# Nanobody mutations against a PASTA domain

A binder at this site had to cover exposed proline, valine and aromatic side chains while accommodating the backbone groups and charges among them. The surface belonged to a PASTA domain-containing protein from Actinomycetota, and the binder was a nanobody (VHH).

Target sequence: MANTRVHRLISDGPPIRTWVMPDLGGLGRQRAESWVEDSGFRVTVRQVRITGRPAGTVVGQLPLAGYPIRSNDIVELTVAR

Starting nanobody: QVQLVESGGGLVQAGGSLRLSCAASGRSISNYNVGWFRQAPGKERDIVAAINSSGDTTYYADSVKGRFTISRDNAKNTVYLQMNSLKPEDTAVYYCNAVYLDKGTGKLYQSWGQGTQVTVSS

Modelled complex:
Amino acid sequence: MANTRVHRLISDGPPIRTWVMPDLGGLGRQRAESWVEDSGFRVTVRQVRITGRPAGTVVGQLPLAGYPIRSNDIVELTVAR
Amino acid sequence: QVQLVESGGGLVQAGGSLRLSCAASGRSISNYNVGWFRQAPGKERDIVAAINSSGDTTYYADSVKGRFTISRDNAKNTVYLQMNSLKPEDTAVYYCNAVYLDKGTGKLYQSWGQGTQVTVSS
């Protein structure tokens, strides 16, 4: 049962369905995926070959850092291979 | 943790301008992505504009594009929202939100201000 929903809405300000997307660039793939999943978002990963970047490192993301992310959005990570 | 205080709200006639400030203390805002949100009575809080930590990426909701400008001054530890050509539908409490992901630990830091009221009369 959601027995505390009204209490949390009153005590800590209004509920929020939109967040400002953090910068995931430079994280290892596993840590970035864990953050996305632990935050309640779905994640997809595509891999690219990029000279000069360590394999397994996030080199791109959608939404971009600083853009909104909303409930049910999918985060796309681009990871160097 | 960073503490945020919004200011610059008030009563203004339609067509007027206001500049909101989100002043940070306790910690530098320079690594944070910052967004301005607003909540009108009976509506959910939703994003208005946002800016990444470097300042090179900005986002605007369609309803405010061309009228509002977000900017940051890391030396003053402050993020601004310049609101021009204000309309009655811009009436809301405006909140700032700052978000930083520590890449070493994977921990997300987030803070909200308490809000500042903007009222636009017709």
């Amino acid at each position: 049962m959601a027995n505390t929903r009204v209490h949390r809405l009153i005590s800590d300000g209004p509920p929020i369905r939109t967040w400002v997307m953090p910068d995931l660039g430079g994280l290892g793939r596993q840590r970035a995926e864990s953050w996305v999943e632990d935050s309640g978002f779905r994640v997809t990963v595509r891999q690219v070959r990029i000279t000069g970047r360590p394999a397994g490192t996030v080199v791109g993301q959608l939404p971009l850092a600083g853009y909104p992310i909303r409930s049910n959005d999918i985060v796309e990570l681009t990871v160097a291979r | 943790q960073v503490q945020l205080v919004e200011s610059g709200g008030g009563l203004v006639q339609a067509g007027g301008s206001l500049r909101l400030s989100c002043a940070a203390s306790g910690r530098s805002i320079s690594n944070y992505n910052v967004g301005w949100f607003r909540q009108a009575p009976g509506k959910e809080r939703d994003i208005v504009a946002a800016i990444n930590s470097s300042g090179d990426t900005t986002y605007y909701a369609d309803s405010v594009k061309g009228r509002f400008t977000i900017s940051r001054d890391n030396a003053k530890n402050t993020v601004y929202l310049q609101m021009n050509s204000l309309k009655p539908e811009d009436t809301a409490v405006y909140y700032c939100n700052a978000v930083y992901l520590d890449k070493g630990t994977g921990k997300l830091y987030q803070s909200w201000g308490q809000g500042t009221q903007v009222t636009v009369s017709s």

All structures, and all judgments of whether a mutation helped, hurt or preserved binding, were computed rather than measured. Residues were numbered sequentially along each chain, without an antibody numbering scheme. Each candidate was made from the best design so far, and mutations were carried forward only where stated.

## V99W

Binder Val99, in CDR3, rested against Pro22 in a target loop. Tryptophan here was predicted to weaken binding greatly. No reliable pose emerged, perhaps because the indole was too large for the space beside the proline.

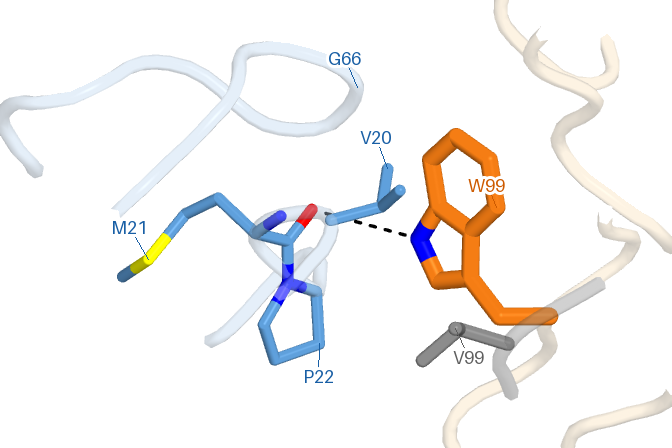
V99W, with the old side chain in gray, the new one in orange, and target Val20, Met21, Pro22 and Gly66 in blue. Throughout, dashed lines are the polar contacts of just the one model drawn; the text goes by what most predictions agree on, which may be fewer bonds.

## A50V

Binder Ala50, in CDR2, grazed target Val20 and Gly66. With valine, the computed binding outlook was strongly negative. The complex could not be modelled with confidence, suggesting that this light contact left no room for extra methyl groups.

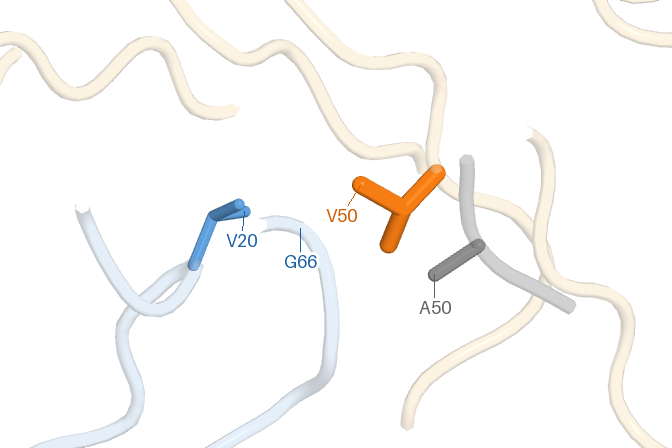
A50V beside target Val20 and Gly66.

## T57W

Binder Thr57, in CDR2, lay against Tyr67 on a target strand. Tryptophan seemed to hurt predicted binding. Its placement was uncertain, but the bulky ring may have crowded the tyrosine.

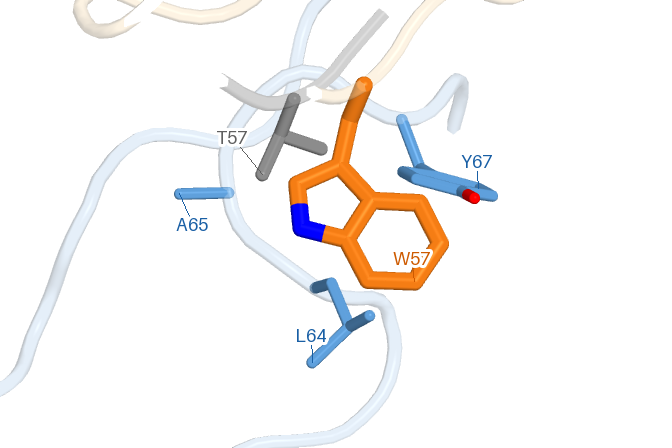
T57W with target Leu64, Ala65 and Tyr67.

## G35I

Binder Gly35, in CDR1, just reached target Val20. Isoleucine was predicted to weaken binding severely. The candidate had no dependable pose, plausibly because the target valine needed the space that glycine left open.

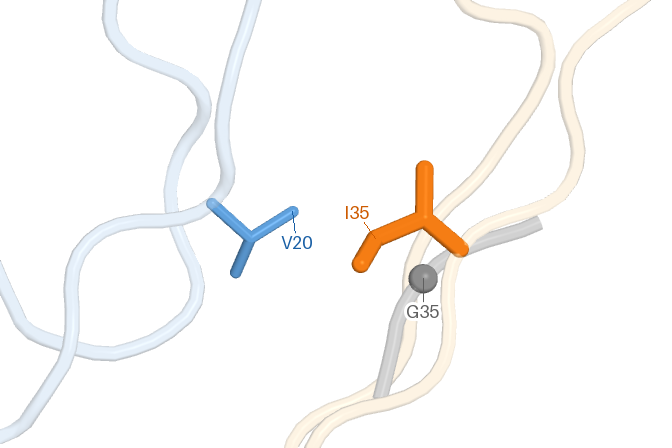
G35I beside target Val20.

## N52W

Binder Asn52, in CDR2, brushed target Ala65 and Gly66. The modelled outlook for tryptophan was strongly negative. No convincing complex formed, and a large ring may have prevented close approach to these small target residues.

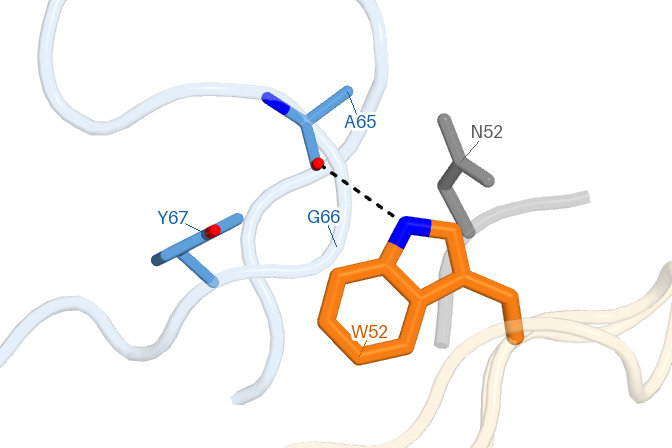
N52W with target Ala65, Gly66 and Tyr67.

## Y59V

Binder Tyr59, in CDR2, sat against target Tyr67 and Pro68. Valine appeared to hurt predicted binding. Its contacts could not be assigned reliably, though a short, branched side chain probably covered the two rings poorly.

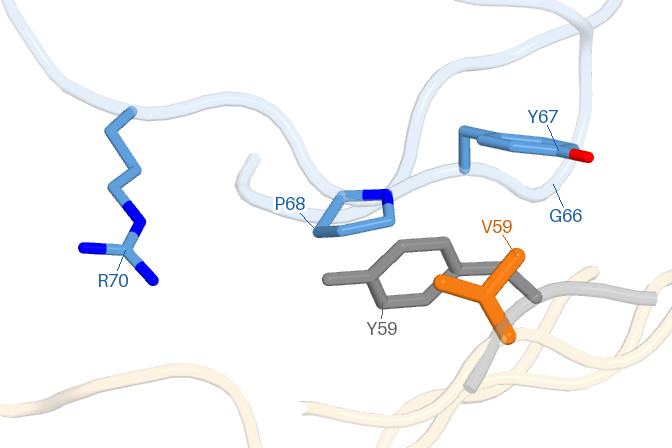
Y59V with target Gly66, Tyr67, Pro68 and Arg70.

## L101M

Binder Leu101, in CDR3, touched target Pro22 and the helix residue Trp35. Methionine was predicted to strengthen binding greatly, and this candidate became the best design so far.

Met101 kept both contacts and also reached target Leu24 and Leu27. Its longer, unbranched side chain likely fitted further into this hydrophobic cluster. Binder Lys103 gained a hydrogen bond to the backbone of target Asp23 but lost its own backbone bond to target Arg31. The salt bridge between binder Asp46 and target Arg70 also disappeared.

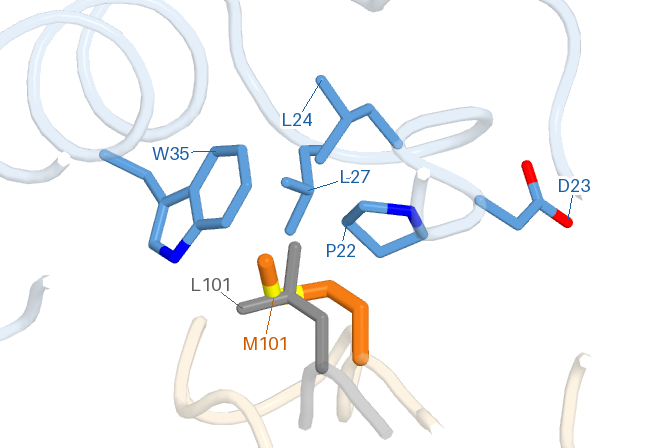
L101M with target Pro22, Asp23, Leu24, Leu27 and Trp35.

## A50G

In the L101M design, binder Ala50 made only glancing contact with target Gly66. The computed outlook for glycine was positive, and A50G was carried forward with L101M.

Gly50 itself still made little contact, but binder Asn52 now met target Ala65, binder Thr57 reached target Leu64, and binder Asp46 regained its salt bridge to target Arg70. Removing the methyl group may have let CDR2 settle closer.

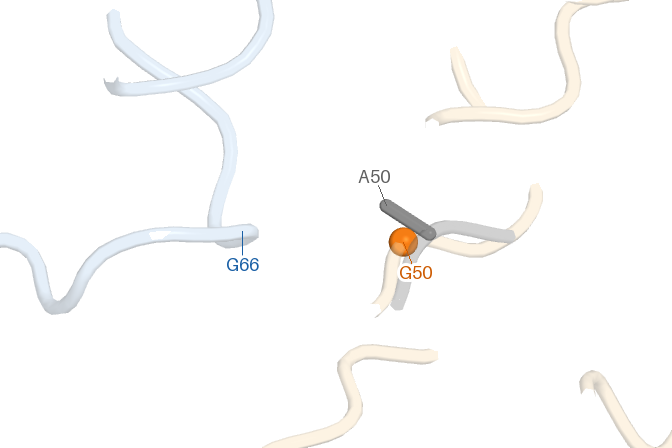
A50G beside target Gly66.

## G50D

Binder Gly50, which skimmed target Gly66, was changed to aspartate. This seemed to hurt predicted binding badly. No trustworthy pose resulted. Aspartate probably added bulk where even valine had fitted poorly, along with a charge that would be costly to bury.

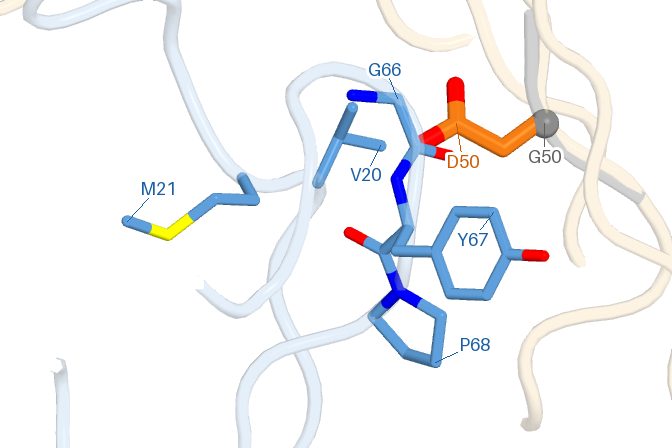
G50D laid onto the earlier design's pose, with target Val20, Met21, Gly66, Tyr67 and Pro68.

## Y59M

Binder Tyr59, still against target Tyr67 and Pro68, was replaced by methionine. The mutation was predicted to leave binding about as it was.

Met59 retained both contacts, suggesting that a flexible nonpolar chain could stand in for the ring. Elsewhere, binder Asn97, Gln110 and Trp112 met target Trp19, while binder Glu44 lost its packing and salt bridge with target Arg17.

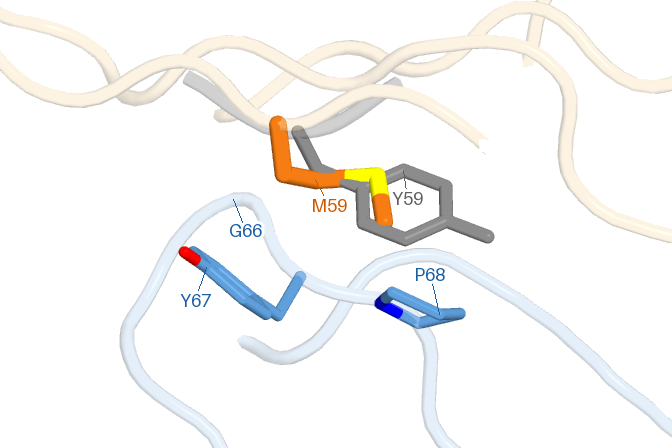
Y59M with target Gly66, Tyr67 and Pro68.

## Y59R

Arginine was next placed where binder Tyr59 covered target Tyr67 and Pro68. The predicted binding outlook was strongly negative.

Arg59 touched target Tyr67 but no longer Pro68, and binder Thr57 lost its contact with that tyrosine. Length alone was apparently insufficient, and the charged guanidinium group probably suited this largely nonpolar patch poorly.

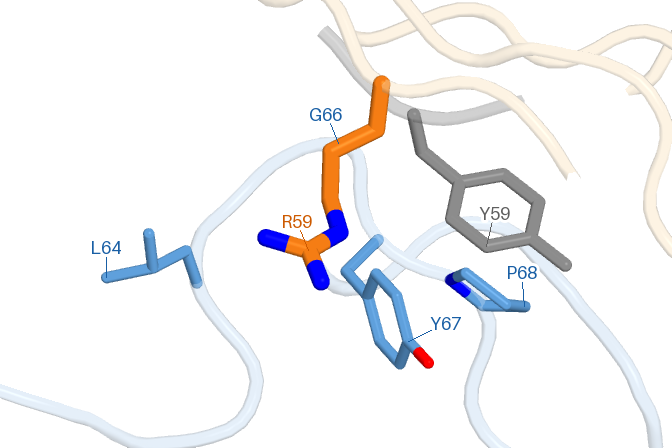
Y59R with target Leu64, Gly66, Tyr67 and Pro68.

## T58I

Binder Thr58, in CDR2, had only marginal contact with target Tyr67. Isoleucine seemed neutral for predicted binding.

Ile58 remained just as peripheral, so its added hydrophobic surface probably had nothing to cover. Binder Glu44 lost its interactions with target Arg17, and binder Trp112 parted from target Ile16, without evident cost.

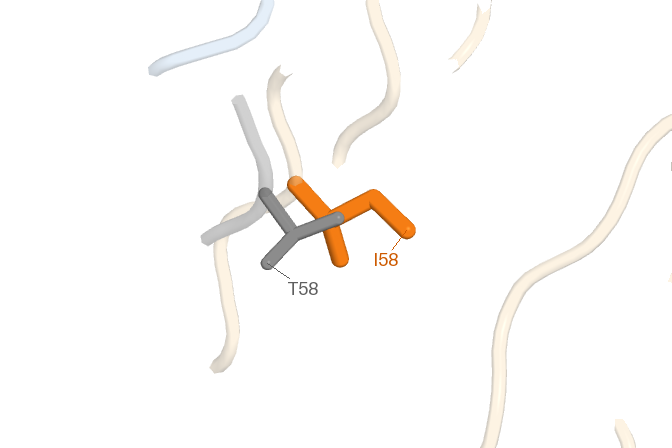
T58I, with no target residue close enough to be drawn.

## N33S

Binder Asn33, in CDR1, hydrogen-bonded to the backbone of target Met21 and touched target Ala65. Serine was predicted to leave binding essentially unchanged.

Ser33 gave up the alanine contact but preserved the hydrogen bond, which may have been enough. Binder Leu108 gained contact with target Trp19, whereas binder Met101 and Glu44 lost their contacts with target Pro22 and Arg17, respectively.

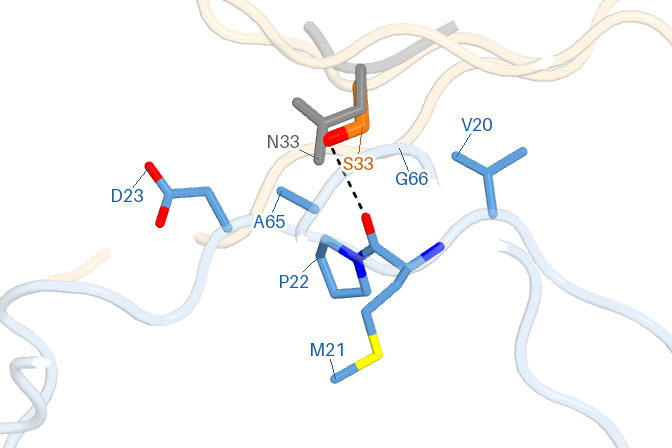
N33S with target Val20 through Asp23, Ala65 and Gly66.

## G104N

Binder Gly104, in CDR3, formed a hydrogen bond from its backbone to Arg31 on the target helix. The computed outlook for asparagine was neutral. Asn104 kept the bond, presumably because it required no particular side chain.

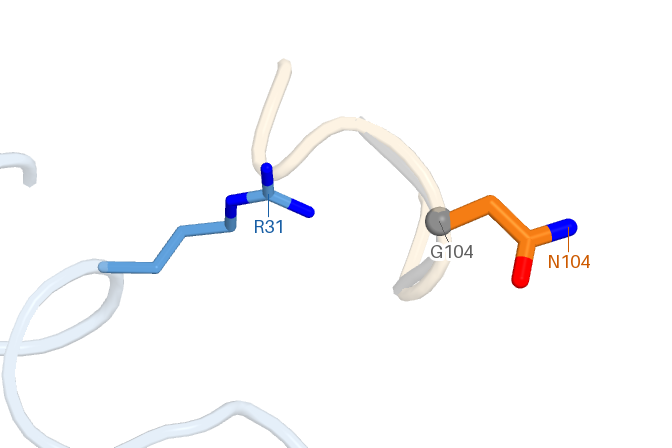
G104N beside target Arg31.

## Y59H

Histidine replaced binder Tyr59 at its contact with target Tyr67 and Pro68. The mutation seemed to make little difference to predicted binding.

His59 touched both residues, so a smaller ring apparently sufficed. Binder Gln110 and Trp112 picked up target Trp19, while binder Trp112 lost target Ile16 and binder Glu44 lost target Arg17.

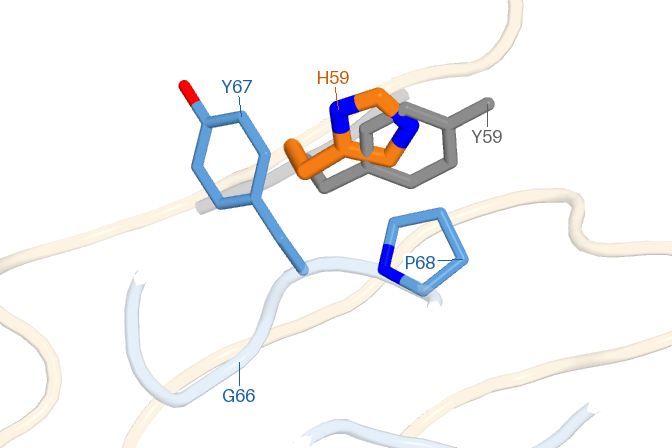
Y59H with target Gly66, Tyr67 and Pro68.

## L108Y

Binder Leu108, in CDR3, leaned on target Pro22 and Trp35. Tyrosine was expected to leave binding much the same.

Tyr108 met the same partners and no new ones, suggesting room for a ring but little benefit from it. Binder Glu44 and Trp112 lost their packing against target Arg17 and Ile16, respectively.

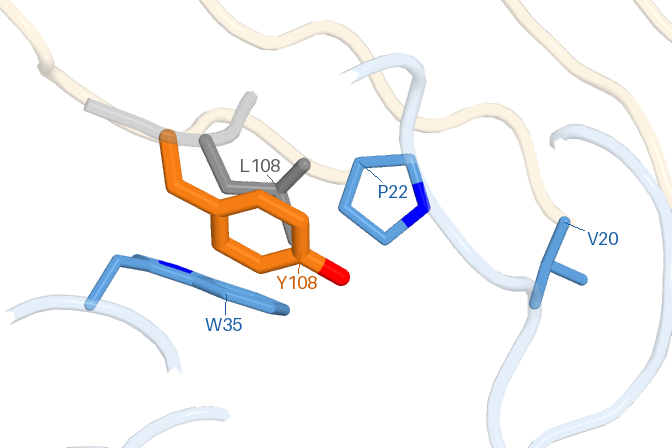
L108Y with target Val20, Pro22 and Trp35.

## N33Q

Binder Asn33, bonded to the backbone of target Met21 and touching target Ala65, was lengthened to glutamine. The modelled binding outlook was positive, and N33Q joined A50G and L101M in the best design so far.

Gln33 hydrogen-bonded to the backbone of target Asp23 instead and lay against target Pro22, Asp23, Ala65 and Gly66. The extra methylene likely let it cover both stretches of the target while still finding a partner for its amide.

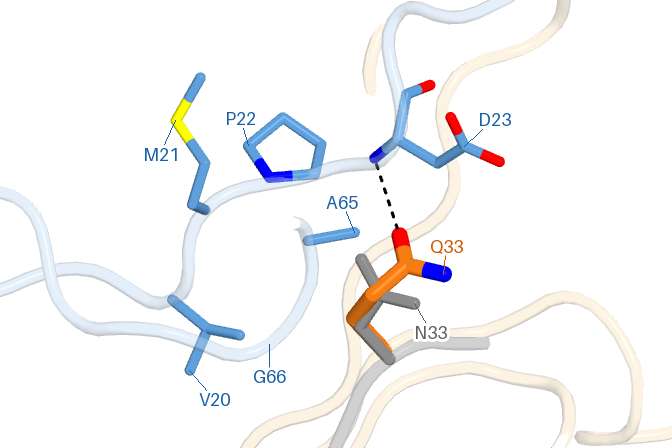
N33Q with target Val20 through Asp23, Ala65 and Gly66.

## G35D

Binder Gly35, in faint contact with target Val20, was changed to aspartate. This appeared to hurt predicted binding severely. As with isoleucine, no credible pose was found. Crowding could explain both results, with charge beside a nonpolar valine a possible further penalty.

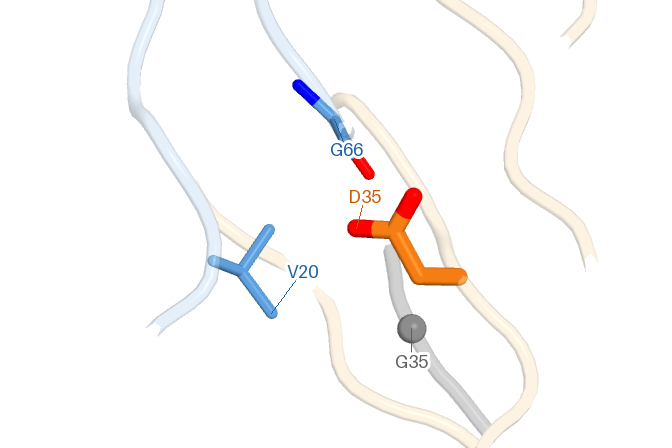
G35D beside target Val20 and Gly66.

## G104E

Binder Gly104, whose backbone bonded to target Arg31, was changed to glutamate. Binding was predicted to stay about the same.

Glu104 kept the backbone bond but formed no salt bridge with the arginine, which may explain why the opposite charge did not help. Binder Phe37 gained a contact with target Trp19.

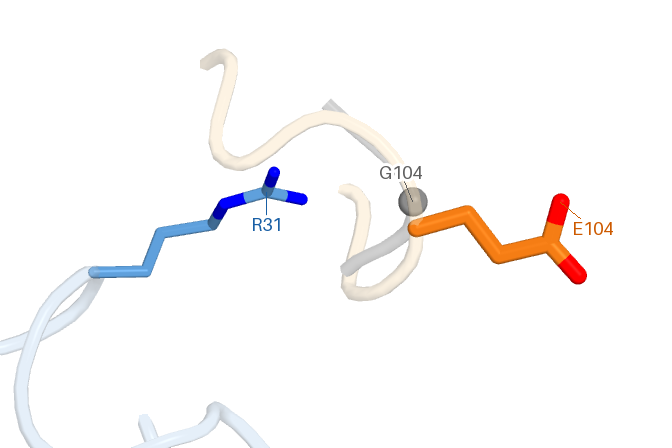
G104E beside target Arg31.

## The final design: N33Q, A50G and L101M

The best design overall combined N33Q, A50G and L101M. Its predicted binding was far better than that of the starting nanobody, and its interface was modelled with confidence.

Final sequence: QVQLVESGGGLVQAGGSLRLSCAASGRSISNYQVGWFRQAPGKERDIVAGINSSGDTTYYADSVKGRFTISRDNAKNTVYLQMNSLKPEDTAVYYCNAVYMDKGTGKLYQSWGQGTQVTVSS

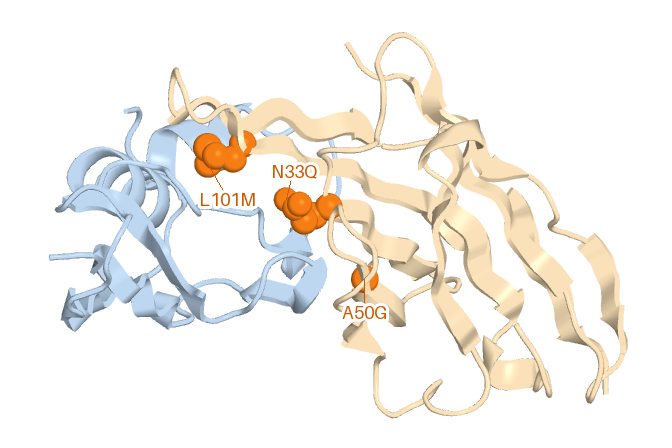
The whole final complex, with the target in pale blue, the binder in pale orange and the side chains that differ from the start as orange spheres.

## What the predictions favored

The predictions favored nonpolar coverage of target Pro22, Leu24, Leu27 and Trp35, with flexible methionine at binder position 101. Beside it, they preferred compact valine to tryptophan at 99 and accepted leucine or tyrosine at 108. Target Tyr67 and Pro68 were served about equally by tyrosine, histidine or methionine at binder position 59.

Among polar contacts, they favored glutamine at binder position 33, reaching the backbone of target Asp23. Binder Lys103 formed a salt bridge with that aspartate and hydrogen bonds to the same loop's backbone. In the binder framework, Phe37 and Ile47 together covered target Thr18, Val20 and Pro68, while binder Asp46 paired with target Thr18 and Arg70. The lysine and these framework residues were never mutated, so their importance was inferred from contacts alone. Binder positions 58 and 104 tolerated the mutations tried but gained nothing from them.

The predictions also favored keeping the binder small where it faced target Val20 and Gly66, with glycine at positions 35 and 50. They argued against added bulk or charge at those two positions, tryptophan at 52, 57 or 99, and valine or arginine at 59.